Minibinder mutations against a DJ-1/PfpI domain protein

The target is a DJ-1/PfpI domain-containing protein from Enterobacterales, and the sequence used here may be one domain of it. The site is a patch of helix and loop where acidic side chains surround a few nonpolar ones. The binder is a helical minibinder of 77 residues.

Target sequence: MSATPSVLLCLAHGNDAIEITTFLSLLPRAGIQVTVASVEGDSTLALRSAEGLTFQADLPLCQAVDNAHDVLLLLGGRESSQTYVESDLVIESIAQFTASQRYVAAMSHVVPGLIDKVDRFRGANVTCLTQQRALLQHTQWQERRVVLDPRYHLLSGQGPLCATDMALKIIELLKGKEDAHAITHDLAIPIGIYNYQE

Starting binder sequence: SNDERVEGLFRTADALLAAYDIVMNAYRATGSEALKKKARALRILIYETFDMLKHYGRGAQLDRLERYKAVFKRLSN

Predicted starting complex, target first:
Amino acid sequence: MSATPSVLLCLAHGNDAIEITTFLSLLPRAGIQVTVASVEGDSTLALRSAEGLTFQADLPLCQAVDNAHDVLLLLGGRESSQTYVESDLVIESIAQFTASQRYVAAMSHVVPGLIDKVDRFRGANVTCLTQQRALLQHTQWQERRVVLDPRYHLLSGQGPLCATDMALKIIELLKGKEDAHAITHDLAIPIGIYNYQE
Amino acid sequence: SNDERVEGLFRTADALLAAYDIVMNAYRATGSEALKKKARALRILIYETFDMLKHYGRGAQLDRLERYKAVFKRLSN
Repeated sequence: MSATPSVLLCLAHGNDAIEITTFLSLLPRAGIQVTVASVEGDSTLALRSAEGLTFQADLPLCQAVDNAHDVLLLLGGRESSQTYVESDLVIESIAQFTASQRYVAAMSHVVPGLIDKVDRFRGANVTCLTQQRALLQHTQWQERRVVLDPRYHLLSGQGPLCATDMALKIIELLKGKEDAHAITHDLAIPIGIYNYQE
Repeated sequence: SNDERVEGLFRTADALLAAYDIVMNAYRATGSEALKKKARALRILIYETFDMLKHYGRGAQLDRLERYKAVFKRLSN
């Protein structure tokens, strides 16, 4: 049994509030620790979602990167995806997670904007918003709500309402199928609508 | 002032790059896992400093930043 599983969530202005609240609600219920790290260049800890809600990060990313986190989680949003792309620290964090064979999980806009351009992910199976699949130059788009490619330790989510699917897949990866299943029952998540088991 | 903040960040970058050069040369010579970890920690701090410089820097300061990034790339080879 490993120590308490943990996820490093990168928070930037313009992240999708559905995604933020979904991961912060579901992952802790399964006993997964979530560290919320700000990736803004001024190191602000008060981050505004795309919808105008304010969320509080725990600390700046430079203080959170260590070997304890199992998953690096990058949330969707047009503005926030540009912040990730322009952050050398986020790019270095991706490199460090992949070098240590830890998972990188990316939602929607992040996939064509960042993941597709990472040399280590060339040839990986991914998903993103259907209307953005033509932007992929190096990765292979799949028509699924969540795509896991274990060859690359890479998870991707198609769009904001696939955050539940992604959270359940992360729970399955870190805690096992029984724990993910228990969350679906406890929260009345319908079987067959979400694509986390496939 | 903002110019004073930016100049302080460049001084920090200078110190971090100098330390990184030393650690990387020692790592290349020894293969030490401890030095590899130190190099990783320095890279994180260098990139944080670059992100701050990108945020606060203006005009010629951003051109100067690009030169710092080029130095870092050469040290990393």

Nothing here is assayed; every structure and every effect on binding is a computed prediction.

On the target, C62, E86, D88, L89, E92 and Q96 lie in helices, while G41, D42, S43, V65, D66 and S87 lie in loops. The starting binder faces them mostly with its second helix, from R40 to Y56, and adds K69 from its third. Each mutant is built from, and compared with, the best design so far, called the working design.

The Y47→S mutant shows reduced predicted binding to the target. Binder Y47, on the second helix, rests against target D88, L89 and E92. With serine there, the binder cannot be placed reliably, so there are no new contacts to read. A plausible cause is that the short side chain leaves uncovered much of the surface the ring buries. The starting sequence remains the working design.

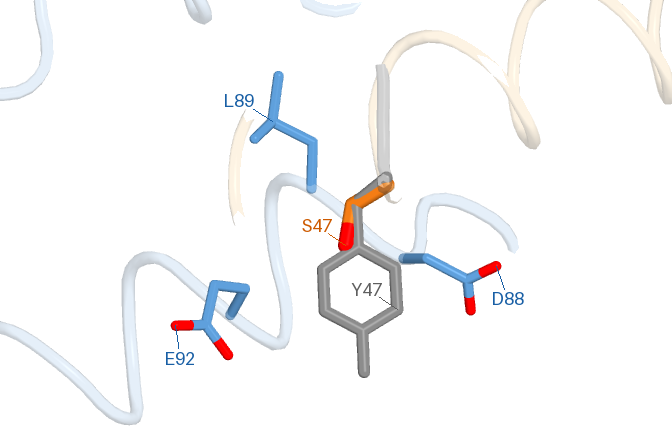
Y47→S laid onto the earlier design's pose near target D88, L89 and E92, with the old side chain gray, the new one orange and target residues blue. Here and below, any dashes link polar atoms that lie close in one sampled model; the discussion ignores those that don't recur across predictions.

Benchmarked against the working design, K54→R ranks far higher for predicted binding. Binder K54, late in the second helix, makes a hydrogen bond to the backbone of target E86. The arginine lies against E86 and forms a salt bridge with its side chain. Both residues are positive, so the benefit probably comes from the longer reach and broad guanidinium group of arginine, which pairs well with a carboxylate. R54 is carried forward.

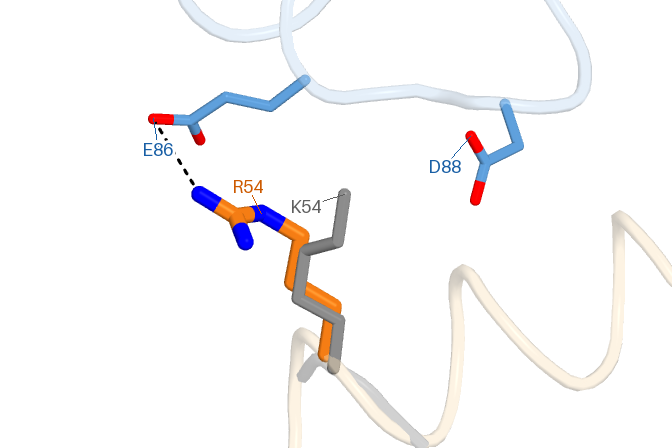
K54→R with target E86 and D88.

Consider Y47→S again, now with R54 present. Relative to the working design, the modelled affinity is sharply lowered. The tyrosine it replaces still covers target D88, L89 and E92, and the mutant again has no dependable placement. The arginine apparently cannot make up for the missing ring, and Y47 stays.

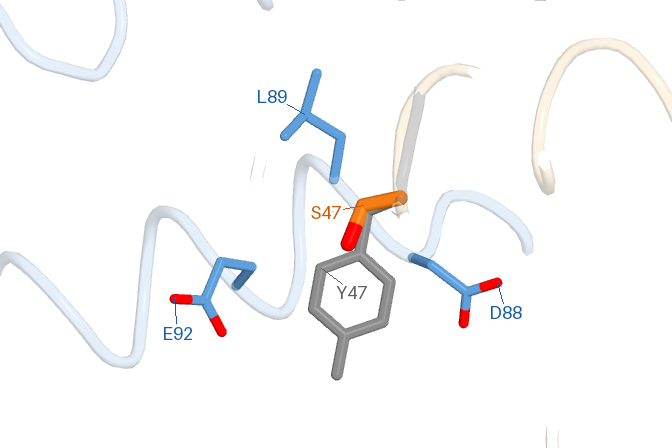
Y47→S in the R54 background, laid onto the earlier design's pose beside target D88, L89 and E92.

The computed binding outcome for I44→V/M52→Y, set against the working design, is a large loss. Both positions are on the second helix. Binder I44 touches target C62, V65 and D66 in this background, whereas the smaller valine touches C62 and L89. Binder M52 only grazes target G41, while the tyrosine lies against G41 and S43 and hydrogen bonds to S43. Elsewhere, a salt bridge from binder R40 to target D66 disappears. The added loop contacts come with a poorer design overall, though the cost cannot be assigned to either mutation. Neither is kept.

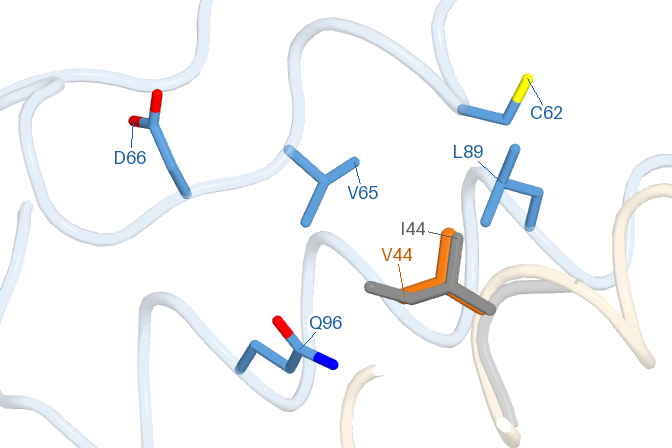
I44→V with target C62, V65, D66, L89 and Q96.

The E48→H mutant shows improved predicted binding. Binder position 48, a turn along the helix from I44, sits against target C62 both before and after, so the contacts do not explain the gain. One possibility is electrostatic: replacing glutamate with a mostly neutral ring removes a negative charge facing an acidic site. H48 joins R54 in the working design.

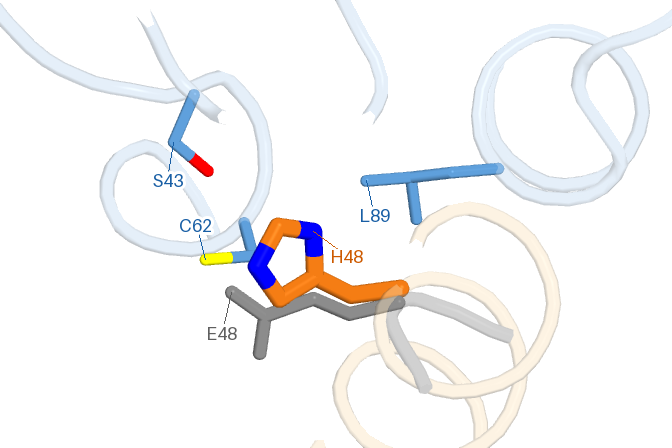
E48→H with target S43, C62 and L89.

Compared with the working design, D51→S/K69→N ranks far lower for predicted binding. Binder D51, on the second helix, nestles against target S87, hydrogen bonds to it, and also bonds to the backbone of D88 and L89. Serine keeps none of this and merely brushes G41. On the third helix, binder K69 forms a salt bridge with target D88, while asparagine makes no lasting contact. Binder R54 also stops resting on target E86. Two sets of polar interactions go at once, so their shares of the loss are unknown. The pair is dropped.

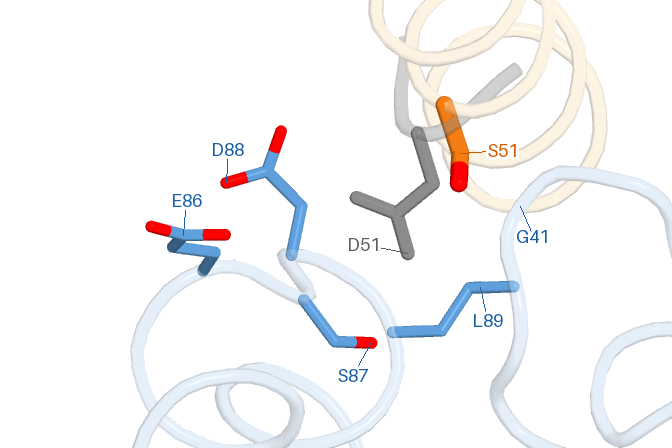
D51→S with target G41, E86, S87, D88 and L89.

Take D51→Q on its own. The expected affinity falls far below that of the working design. Glutamine removes a negative charge lying close to target D88, which might seem helpful. However, it gives up the bonds to S87 and the D88 and L89 backbone, reaching instead to the backbone of target V39 and E40 and leaning on G41. Binder R54 again loses its packing against E86. A short carboxylate is well suited to accepting hydrogen bonds from backbone amides at the start of a helix, and that fit seems to outweigh the nearby like charge. D51 is retained.

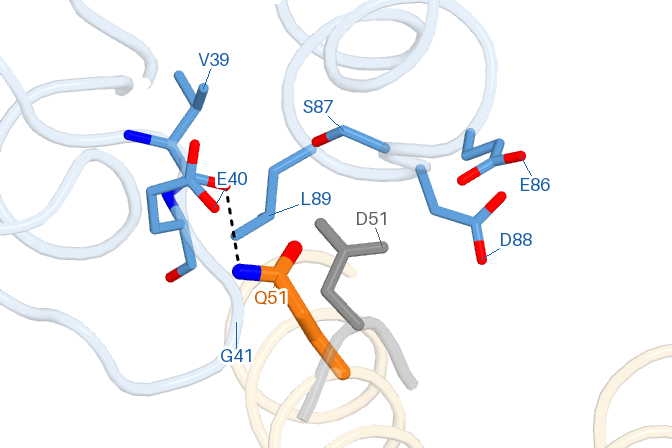
D51→Q with target V39, E40, G41 and E86 through L89.

For Y47→L/Y56→F, the predicted binding outcome against the working design is a wash. Leucine at binder position 47 meets target D88, L89 and E92, just as tyrosine does. At the end of the second helix, phenylalanine preserves the contact of binder Y56 with target D42. Both mutations keep nonpolar bulk while removing a hydroxyl, which suggests that neither hydroxyl contributes much. The working design is unchanged.

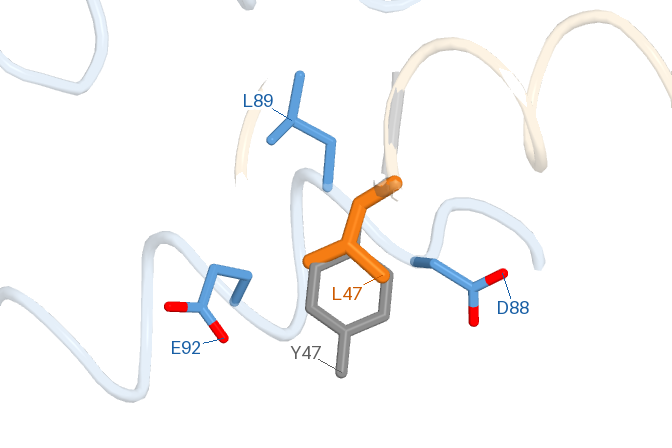
Y47→L with target D88, L89 and E92.

The I44→Q/Y47→R mutant shows greatly reduced binding in the prediction. Binder I44 now lies against target C62, V65, L89 and Q96, and Y47 against D88, L89 and E92. The mutant yields no trustworthy bound arrangement. Arginine might look a good match for the nearby acids, but the pair puts strongly polar groups at two positions that cover L89, which may spoil the nonpolar middle of the interface. The two effects cannot be separated here, and both mutations are discarded.

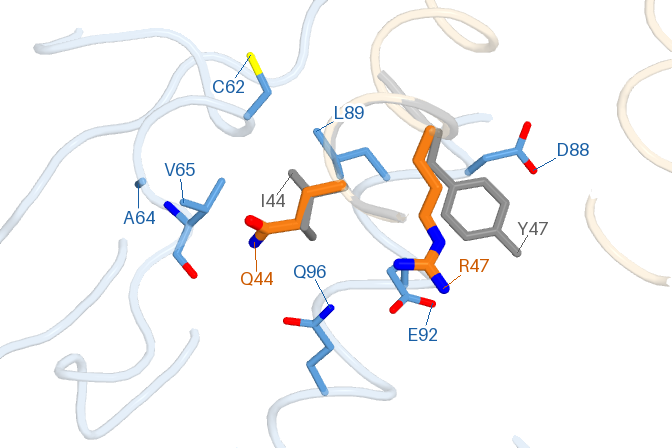
I44→Q/Y47→R laid onto the earlier design's pose, with target C62, V65, D88, L89, E92 and Q96.

Benchmarked against the working design, Y47→L alone ranks about equally for predicted binding. The leucine again covers target D88, L89 and E92. An aliphatic side chain of moderate size appears to do the job of the aromatic ring, though with no clear advantage, so the working design keeps Y47.

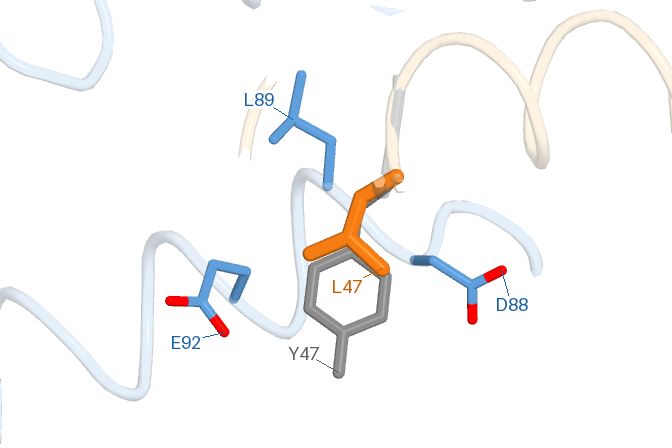
The single mutation Y47→L beside target D88, L89 and E92.

Consider A19→E/Y47→L. Relative to the working design, the computed affinity is neither clearly raised nor lowered. Binder position 19 is on the first helix and makes no persistent contact with the target as either alanine or glutamate. L47 touches the same target residues as before, D88, L89 and E92. The added negative charge is probably tolerated because it is outside the interface. Neither mutation is adopted.

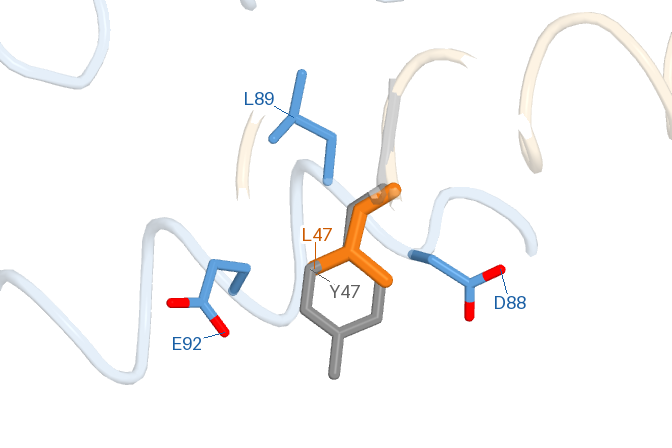
Y47→L from the A19→E/Y47→L mutant, with target D88, L89 and E92.

With the working design as the point of comparison, the modelled binding outcome for I44→Q is a large loss. Binder I44 spans target C62, V65, L89 and Q96, and glutamine holds on to L89 alone. A new hydrogen bond from binder H48 to target S43 does not offset the change. The likely problem is that a flexible side chain ending in an amide is a poor partner for cysteine, valine and leucine. This mutation is therefore damaging even without Y47→R, and I44 stays.

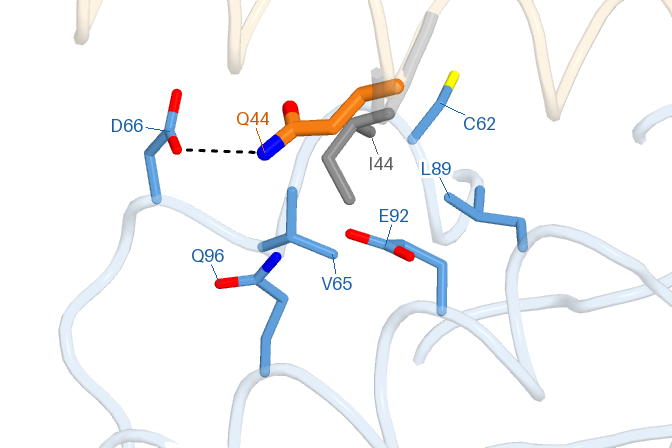
I44→Q with target C62, V65, D66, L89, E92 and Q96.

The I44→Y mutant shows reduced predicted binding. Tyrosine keeps the isoleucine's contacts with target V65, L89 and Q96 and reaches E92, but leaves C62. The penalty is milder than for glutamine, consistent with the ring preserving some nonpolar packing while fitting the patch less well than a compact, branched side chain. It is not carried forward.

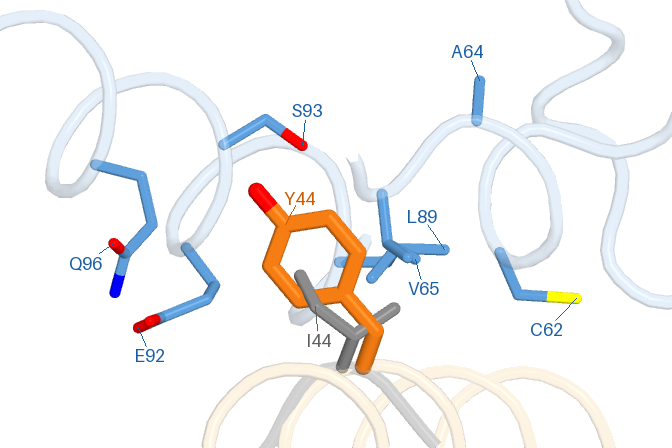
I44→Y with target C62, V65, L89, E92 and Q96.

Set against the working design, D51→Y ranks far lower for computed binding. The mutation removes the carboxylate that bonds to target S87 and the backbone of D88 and L89, and the position of the mutant on the target is too uncertain to interpret. Presumably a bulky ring cannot reproduce those short-range bonds and may crowd the space as well. The aspartate remains.

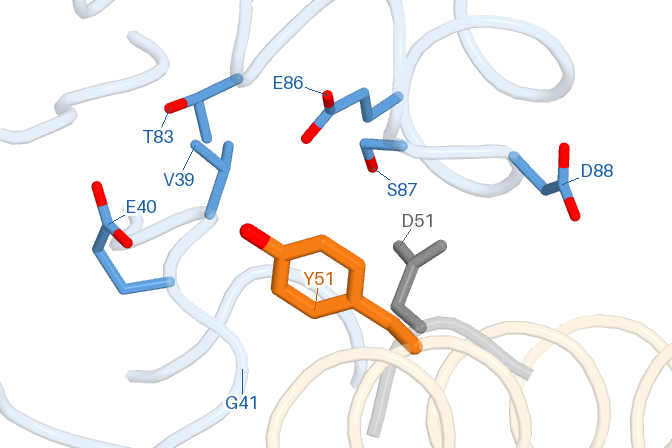
D51→Y with target V39, E40, G41, T83, E86, S87 and D88.

Take R54→M. Its predicted affinity is much lower than that of the working design. In the current background, binder R54 lies against target E86, hydrogen bonds to its backbone and forms a salt bridge with D88. The methionine mutant does not settle into a credible complex. Methionine is long but carries neither a charge nor a side-chain hydrogen bond donor, so length alone seems insufficient at this acidic edge. R54 is kept.

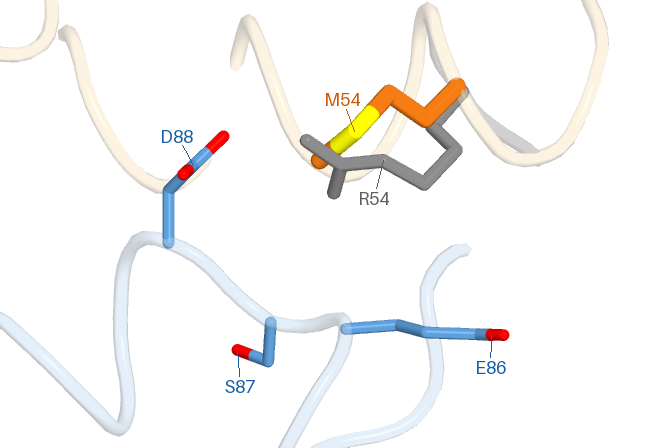
R54→M laid onto the earlier design's pose, with target E86, S87 and D88.

The expected binding outcome for Y56→F/D63→E, next to the working design, is a wash. Binder position 56 rests on target D42 with either ring, again suggesting that the hydroxyl is dispensable. Binder position 63, on the third helix, has no stable contact with the target as either acid. The working design stays as it is.

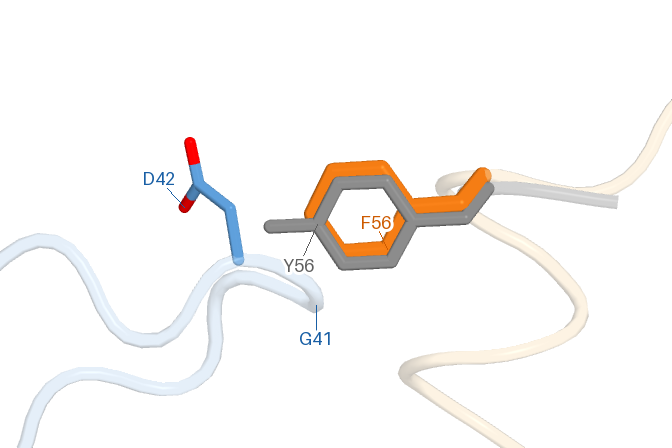
Y56→F with target G41 and D42.

The A41→K/Y47→S mutant shows improved predicted binding. Binder A41, on the second helix, has no consistent target contact, whereas lysine lies against target D66 and forms a salt bridge with it. Serine at position 47 still touches target D88 and L89 but loses the tyrosine's contact with E92. In addition, binder R40 gains a backbone hydrogen bond to target Q96, and binder F50 comes to rest on D88.

Y47→S alone is unfavorable in both earlier backgrounds, so its effect appears to depend on its surroundings. The new salt bridge may steady the helix while F50 takes over some of the surface the tyrosine covered. However, A41→K is not tested alone, and the earlier serine mutants also lack H48, so no single mutation can take the credit. K41 and S47 both enter the working design.

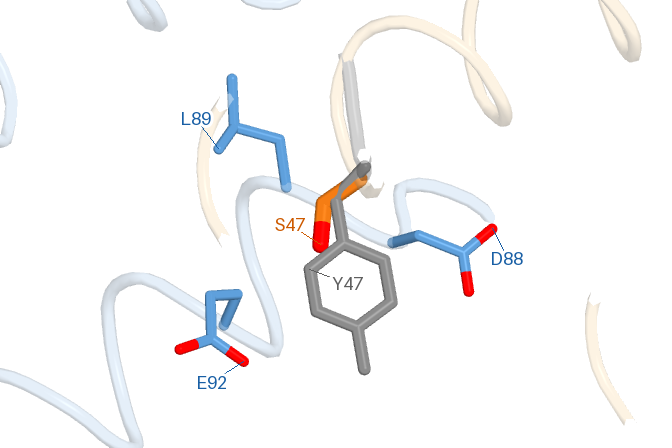
Y47→S from the A41→K/Y47→S mutant, with target D88, L89 and E92.

Benchmarked against this working design, D51→L ranks lower for predicted binding. Leucine touches target G41, S87 and L89, but its side chain cannot make the aspartate's hydrogen bonds to S87 and the D88 and L89 backbone. Neighboring contacts shift too. Binder S47 reaches target E92, I44 loses L89, and R54 trades its bond to the E86 backbone for a salt bridge with that residue. Leucine is branched much like aspartate, so the loss points to the hydrogen bonds as what matters here. The mutation is not kept.

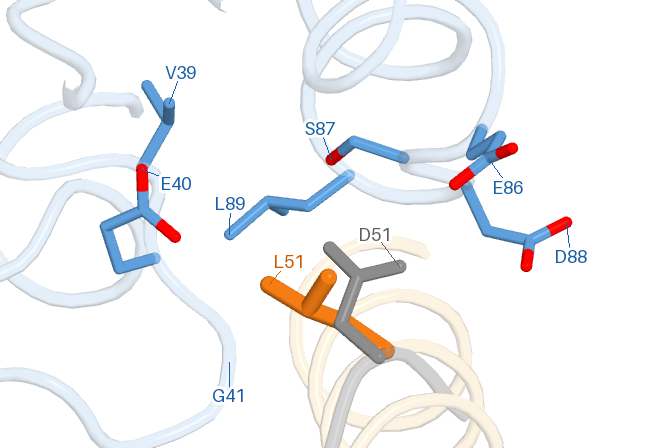
D51→L with target V39, E40, G41 and E86 through L89.

The best design overall is A41→K/Y47→S/E48→H/K54→R. It ranks far above the start for predicted binding, and its interface is modelled with confidence.

Final binder sequence: SNDERVEGLFRTADALLAAYDIVMNAYRATGSEALKKKARKLRILISHTFDMLRHYGRGAQLDRLERYKAVFKRLSN

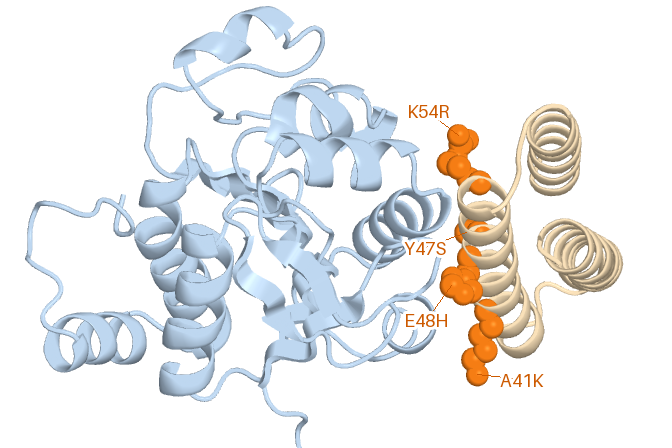
The whole final complex, with the target pale blue, the binder pale orange and the side chains that differ from the start as orange spheres.

For this target, the predictions favor a helix that combines a nonpolar anchor with a precise polar one. Binder position 44 does best as isoleucine, against target C62, V65 and L89. Glutamine and tyrosine are worse there, and valine appears only in a losing pair. Position 51 does best as aspartate, bonded to target S87 and the backbone of D88 and L89. Every mutant that replaces it ranks lower, despite relieving a like charge.

Around these anchors, the predictions favor positive side chains facing the target's acids: arginine at 54 beside E86, ahead of both lysine and methionine, and, with less direct evidence, binder K41, R43 and K69 paired with target D66, E92 and D88 respectively. Histidine is preferred to glutamate at 48, and either tyrosine or phenylalanine serves at 56. Position 47 accepts tyrosine or leucine, with serine favored only in the company of K41 and H48. The changes to avoid are a polar or oversized residue at 44, loss of the carboxylate at 51, loss of the charge at 54, and shrinking 47 to serine without support elsewhere.